A tryptophan, lying just ahead of a Cys-Pro-Ser-Cys motif, was the most distinctive residue of the binding site on this target, a glutaredoxin from Undibacterium. The binder was a 94-residue minibinder. Nothing here was measured: all structures and binding effects were computational predictions.

Target sequence: MRNLLVLLLIVGAAWYWKKGYGKNDISFDKTGSPTVVLFTAPQCGEHCQISVRFLRERGVPFEEKQVVLEDDNDSNTKLWKKYSSGQLPVTLIGNEKIMGNSKWDMIAALGQNFGDQYFTQAERTYFKKHFQADGKPKVALYGTDWCPSCAQLRTDFKDSQIDFVDIDVEKSGEFNQMTRVMEIPGYPATWFGYTRVHGTSIGDVKRAMSP

Starting binder: MLSAEEFMEEIMEEFEEGDFEDYDDFFDYMEEEIAYYLKFNLGPDYEVEVEIEADNFYDYYDIFEWAIKEALDFKGEELDDVGRGYRIRIRRIR

Computed backbone of the complex, before any changes:
């Protein structure tokens, strides 16, 4: 029984990963498993160190590639310019490119490529609500009953027949933990599976659902 | 360019060393500084409006820092983020 459940999870994860494999492959090893590459430079300072610490603290195996901004012949600089327009830091995870040091963009890319293995235990508690029982991603709305944009989104989700988890942050009984762990200063805060929606309109949510 | 954490540290320094008459005076300054900081980072294609209605800076410091971090990640059509002591509105104009 346990071995069958583990096997089904392994097969499901492998199928999901293979579905994305082969299209514009960016950061993978020779066996086809996703890898993590982080571009930095001394001139980047704290902006780059935020990403370095994020990966180190979570035990993410990664290769740090220092860019030499003044040397177009430097191999790391050439590779960096292939994937960016001059931003630092840049993180490559599987087929994902993360420009800058956004925590939620890093979390989304780690989730898409590795599941929740590099998440904190507290994060796993909330992210499991962002998925259906079969593992498909689901919209999760963190909001309140007094928030005008929350009310508008709920209406828009119903009109678009978008299934969602409606989480009332203030009535959950977990306000302090939920807001700290998911870093929710205000409302609405919306995810689709692992992906944080970077905006508060229905259009923003739909774009996150259709990468 | 400053991180949200570095930006907030500079705001705290101005709060402690500045000659503000009261919290209303300080928060008017802070509203302008956040808006300029976000506009600089997001670029000219965005309109940014910041409102702060808090009665204490120390109690709200972490809330403001998180709100700024979320606003820096904005990439969409519209942000209308309402939280304890603040409202940040960002709209793409192009």
């Amino acid at each position: 029984m346990r071995n069958l459940l583990v096997l089904l999870l392994i097969v499901g994860a492998a199928w999901y990963w293979k579905k994305g494999y082969g299209k514009n492959d960016i950061s993978f090893d020779k066996t086809g498993s996703p890898t993590v590459v982080l571009f930095t430079a001394p001139q980047c300072g704290e902006h780059c160190q935020i990403s370095v610490r994020f990966l180190r603290e979570r035990g993410v195996p990664f290769e740090e590639k220092q860019v030499v901004l003044e040397d177009d012949n430097d191999s790391n600089t050439k590779l960096w310019k292939k994937y960016s327009s001059g931003q630092l830091p840049v993180t490559l995870i599987g087929n994902e490119k993360i420009m800058g040091n956004s925590k939620w963009d890093m979390i989304a890319a780690l989730g898409q490529n590795f599941g929740d293995q590099y998440f904190t235990q507290a994060e796993r508690t909330y992210f499991k609500k962002h998925f259906q029982a079969d593992g498909k991603p689901k919209v999760a709305l963190y909001g309140t009953d007094w928030c005008p944009s929350c009310a508008q989104l709920r209406t828009d989700f119903k009109d678009s027949q978008i299934d969602f988890v409606d989480i009332d942050v203030e009535k959950s009984g977990e306000f302090n933990q939920m807001t700290r762990v998911m870093e929710i200063p205000g409302y609405p805060a919306t995810w689709f599976g692992y992906t944080r929606v970077h905006g508060t309109s229905i259009g923003d949510v739909k774009r996150a659902m259709s990468p | 360019m400053l991180s949200a954490e570095e930006f907030m540290e500079e705001i705290m320094e101005e709060f402690e060393e500045g000659d503000f008459e009261d919290y209303d005076d300080f928060f008017d300054y802070m509203e302008e500084e956040i808006a300029y900081y976000l506009k600089f980072n997001l670029g000219p294609d965005y309109e940014v409006e910041v409102e702060i209605e808090a009665d204490n800076f120390y109690d709200y410091y972490d809330i403001f820092e998180w709100a700024i971090k979320e606003a820096l990640d904005f990439k969409g059509e519209e942000l209308d983020d309402v939280g304890r002591g603040y409202r940040i509105r960002i709209r793409r104009i192009r």

Each mutant was made from, and compared with, the parent sequence, meaning the best design up to that point.

## A67V

Ala67, in the binder's third helix, rested against target Pro185. The predicted direction of binding for A67V was steeply downward. Val67 still met the proline, but neighbouring binder Trp66 lost its packing against target Thr179 and Arg180. The branched side chain was probably too bulky to let the helix sit as before.

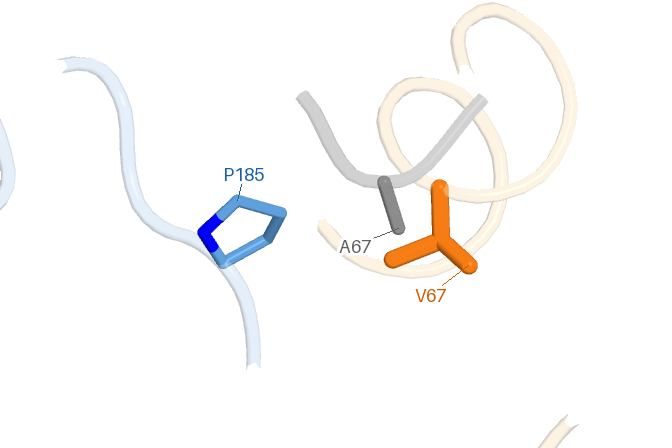
A67V beside target Pro185, with the old side chain in gray, the new one in orange and the target in blue. Here and below, any dashes link polar atoms that lie close in one sampled model; the description keeps to bonds found in a majority of the models.

## F74L

Phe74, in a binder loop, lay against target His198 and Gly199. With F74L in place, the binder was predicted to bind far worse. No reliable bound arrangement emerged, so it could only be inferred that a flat ring covered this surface better than leucine.

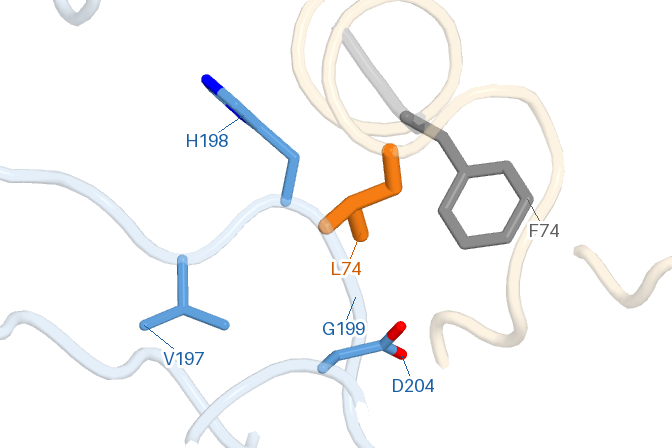
F74L, overlaid on the parent's pose, near target Val197, His198, Gly199 and Asp204.

## L79V

Leu79, on the binder's second strand, only grazed target Gly199 and Thr200. Modelling L79V suggested much poorer binding. The mutant could not be placed with confidence, and leucine's faint contacts did not explain so large a loss.

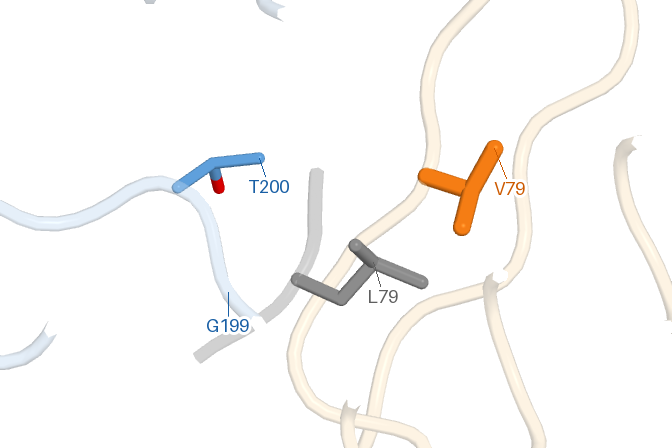
L79V, overlaid on the parent's pose, near target Gly199 and Thr200.

## L42K

Leu42, in the binder's second helix, had no lasting contact with the target. Under L42K, the interaction was predicted to be favoured, and this mutant became the parent sequence.

Lys42 had no lasting contact either. Elsewhere, binder Ile63 and Leu79 settled onto target Pro185 and Gly199, respectively, while binder Glu70 traded contacts with target Trp104 and Pro185 for a hydrogen bond to His198. The benefit of a charged side chain here was presumably indirect.

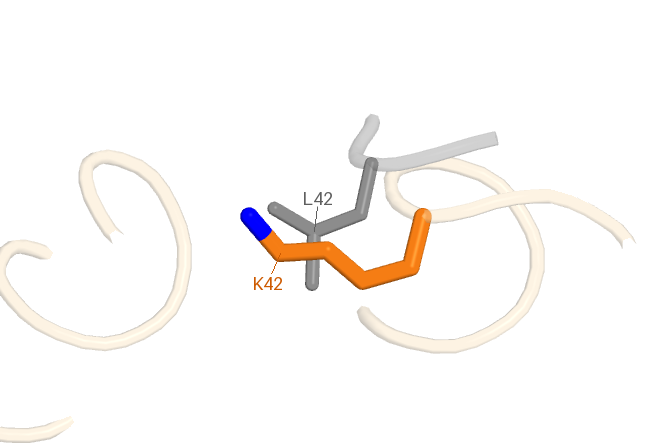
L42K, with no target residue near enough to be drawn.

## G76E

Binder Gly76 sat in a loop, brushing target His198, Asp204 and Arg207. When G76E was applied, computed binding fell sharply. No dependable pose was found. A side chain may have crowded the target or denied the loop a backbone shape open to glycine.

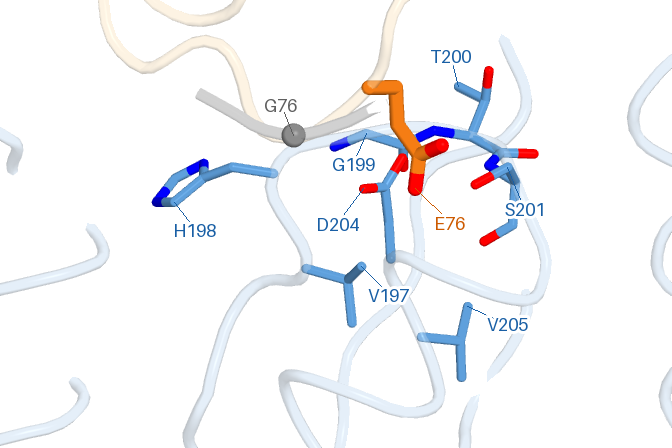
G76E, overlaid on the parent's pose, near target Val197 through Ser201, Asp204 and Val205.

## L2A

Leu2, in the binder's N-terminal loop, lightly touched target His47. For L2A, predicted binding moved in neither direction, and the parent sequence stayed. Ala2 made the same light contact, suggesting that leucine's extra carbons contributed little.

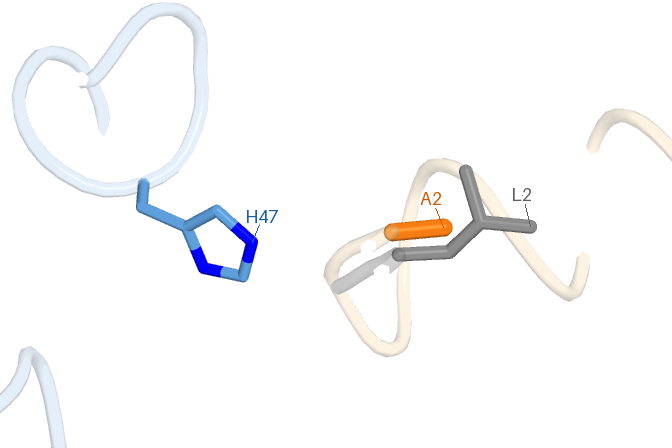
L2A beside target His47.

## S3D

Binder Ser3, in the same loop, made a backbone hydrogen bond to target His47. With S3D in place, the binder was expected to bind much worse. Asp3 packed against the histidine without that bond, and binder Met1 lost its own bond to it. Binder Ile63 and Trp66 also lost contact with target Pro185 and Thr179, respectively. The new negative charge may have sat poorly near target Glu46.

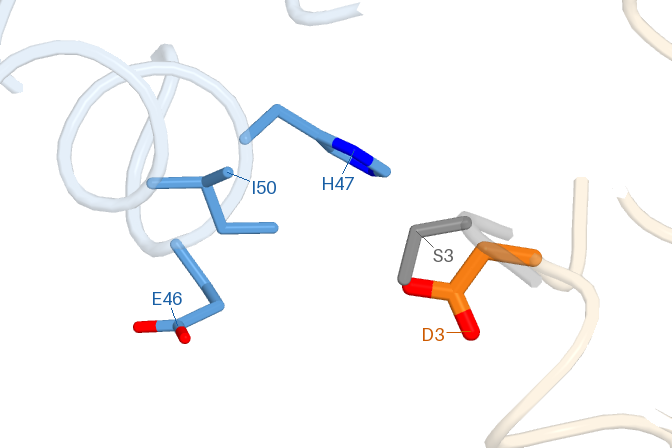
S3D near target Glu46, His47 and Ile50.

## D25E+D81T+V82Y

Binder Asp25, in the second helix, made no persistent target contact. On the binder's second strand, Asp81 touched target Gly186 and hydrogen-bonded to the backbone of Tyr187, while Val82 met target Trp146 and paired backbones with Tyr187. Modelling D25E+D81T+V82Y suggested better binding, and all three mutations were carried forward.

In the binder, Glu25 remained uninvolved and Thr81 leaned on target Tyr187. Tyr82 kept the backbone pairing and spread across target Trp146, Pro148 and Ser149. Broader packing might have helped, but no single mutation could be credited.

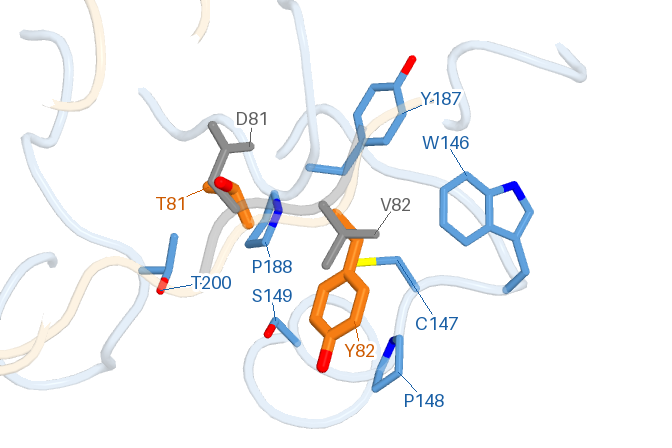
V82Y and D81T near target Trp146 through Ser149, Tyr187, Pro188 and Thr200.

## Y82N

Binder Tyr82 now covered target Trp146, Pro148 and Ser149. Under Y82N, the predicted interaction was essentially unaffected, and tyrosine was retained. Asn82 gave up the latter two contacts but kept target Trp146 and the backbone bond to Tyr187. The ring's extra reach therefore seemed dispensable.

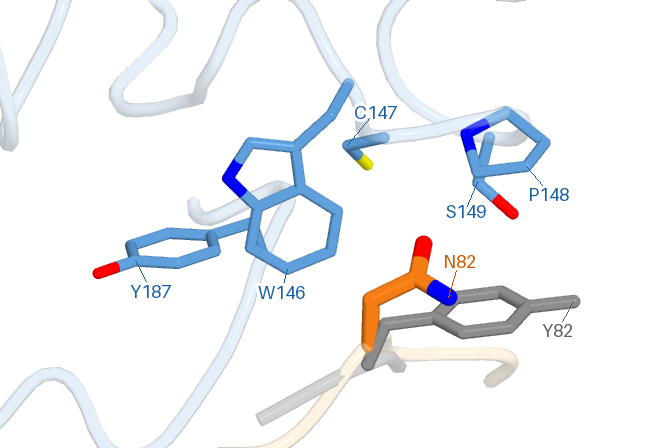
Y82N near target Trp146 through Ser149 and Tyr187.

## L2A in the newer parent

Binder Leu2 still only skimmed target His47. When L2A was applied again, computed binding stayed about flat, and the mutation was not kept. Alanine once more preserved the glancing contact.

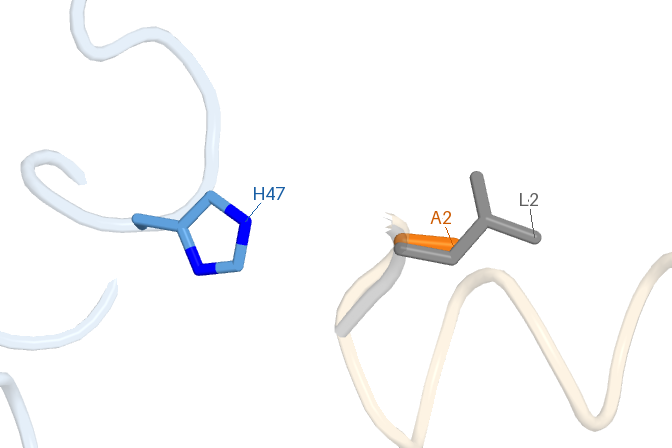
L2A in the newer parent, beside target His47.

## G76R

Binder Gly76 remained in light contact with target His198, Asp204 and Arg207. For G76R, predicted binding pointed far downward, and no trustworthy pose emerged. Since both charges had fared badly here, limited room or backbone geometry seemed a likelier cause than electrostatics.

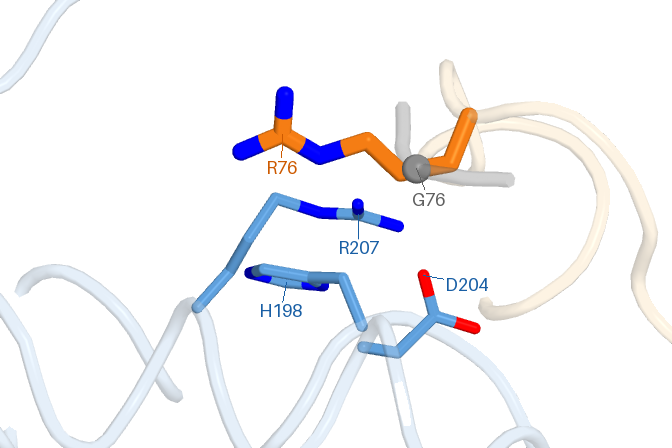
G76R near target His198, Asp204 and Arg207.

## L2V

This mutant returned to binder Leu2 and its faint contact with target His47. With L2V in place, the binder was predicted to bind worse. Val2 had no steady hold on the target. Because alanine had been tolerated, valine's branching next to the backbone was a more plausible cause than its smaller size.

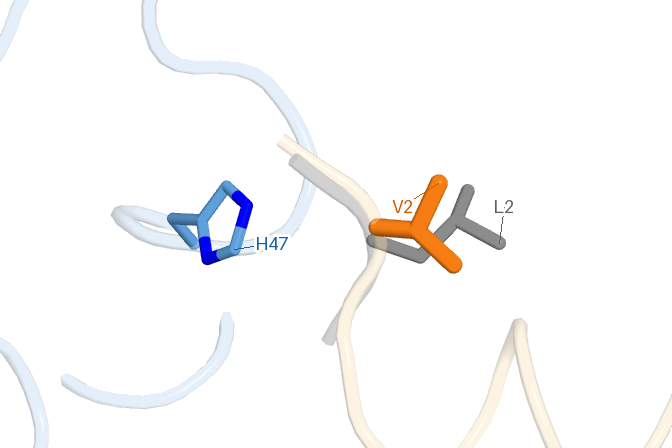
L2V beside target His47.

## E5L+F74L+L79F

Binder Glu5, in the first helix, grazed target Ile50. Binder Phe74 rested on target His198 and Gly199, and binder Leu79 on that same glycine. Modelling E5L+F74L+L79F suggested far poorer binding.

The binder shifted. Its Leu5 made no lasting contact, Leu74 only brushed target Gly199 and Asp204, and Phe79 covered target Gly199 and Thr200. Binder Arg84 gained a salt bridge to target Glu170, but binder Trp66 left target Arg180 and Glu183. F74L, damaging alone in an earlier parent, was a likely contributor, though the effects of the other two remained unresolved.

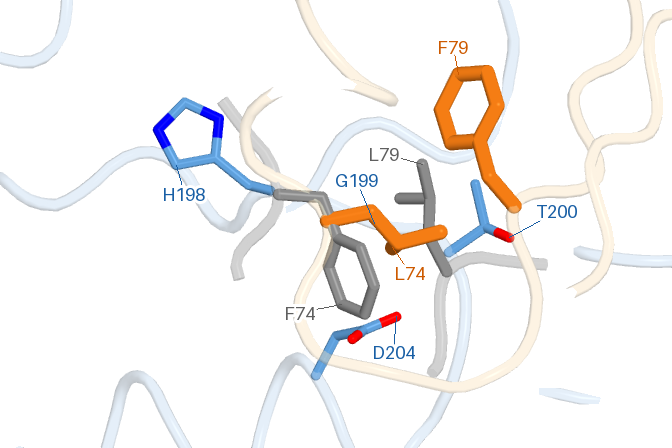
F74L and L79F near target His198, Gly199, Thr200 and Asp204, with the old binder overlaid on the new pose.

## E78Q

Binder Glu78, on the second strand, made backbone hydrogen bonds with target Thr200 and Asp204. Under E78Q, the modelled interaction was favoured, and this mutant became the parent sequence.

Gln78 kept those bonds. Binder Trp66, Glu77 and Thr81 gained packing on target Thr179, Arg207 and Gly186, respectively, while binder Tyr86 lost a hydrogen bond to that glycine. Glutamine offered nearly the same shape without the charge, which may have eased repulsion from target Asp204.

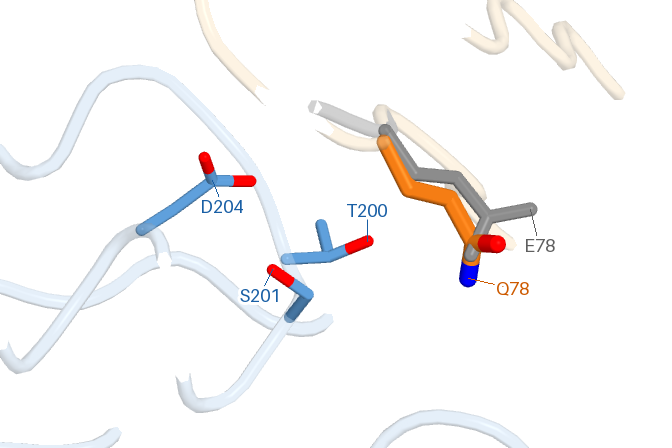
E78Q near target Thr200, Ser201 and Asp204.

## E70F

Binder Glu70, in the third helix, formed a salt bridge with target Arg196. When E70F was applied, predicted binding dropped steeply. Phe70 lay against the arginine, and binder Met1, Glu6 and Trp66 lost contacts with target His47, Glu46 and Thr179, respectively. Aromatic packing was apparently a poor substitute for the charge pair.

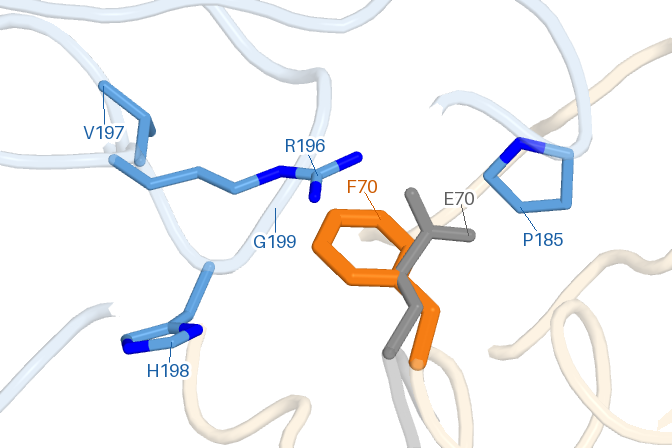
E70F near target Pro185 and Arg196 through Gly199.

## D73E

Binder Asp73, late in the third helix, hydrogen-bonded to target Ser102 and nestled against both it and His198. The predicted direction for D73E was downward. Glu73 held onto the serine but lost the histidine. With the charge unchanged, the extra methylene probably spoiled the fit.

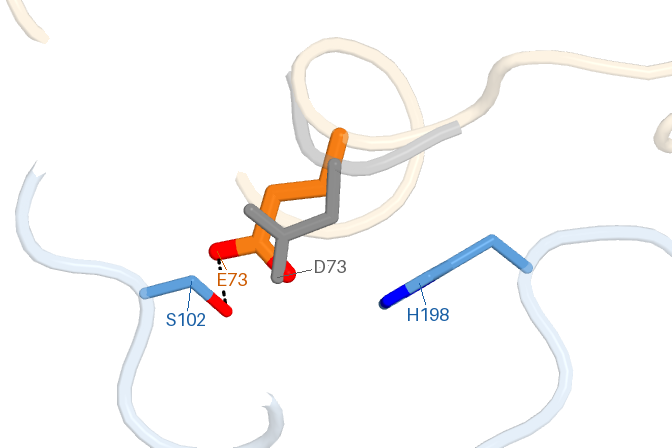
D73E near target Ser102 and His198.

## The resulting design

The best design was L42K+D25E+D81T+V82Y+E78Q. It was predicted to bind far better than the starting binder, and its interface was modelled with confidence.

Final binder: MLSAEEFMEEIMEEFEEGDFEDYDEFFDYMEEEIAYYLKFNKGPDYEVEVEIEADNFYDYYDIFEWAIKEALDFKGEQLDTYGRGYRIRIRRIR

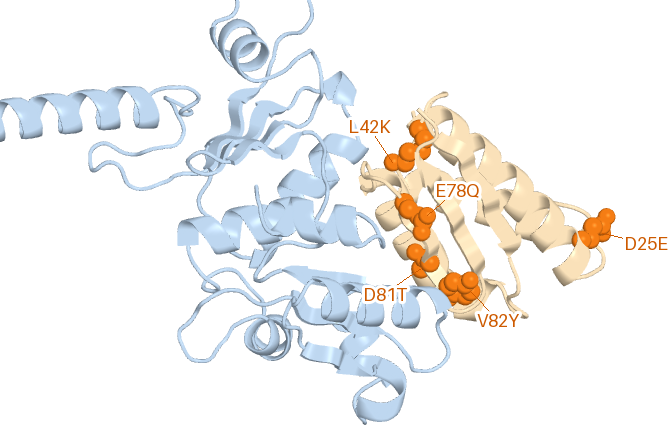
The whole final complex, with the target in pale blue, the binder in pale orange and side chains that differ from the start as orange spheres.

## What the target asked of a binder

The predictions favoured close packing around target Pro185, supplied by binder Ile63, Trp66, Tyr86 and a small Ala67, with binder Arg84 bonding to the proline's backbone. Further along the third helix, they favoured an acidic Glu70 opposite target Arg196 and a short Asp73 against target Ser102 and His198. The following binder loop did best with aromatic Phe74 and with glycine at 76, beside Glu77 and its salt bridge to target Arg207.

The binder's second strand was held by backbone hydrogen bonds to target Thr200 and Tyr187. There the predictions preferred neutral glutamine to glutamate at 78 and leucine to valine at 79, while position 82 accepted tyrosine or asparagine against target Trp146. The binder changes they weighed against included valine at 2 or 67, aspartate at 3, phenylalanine at 70, a longer acid at 73, leucine at 74, and a side chain of either charge at 76.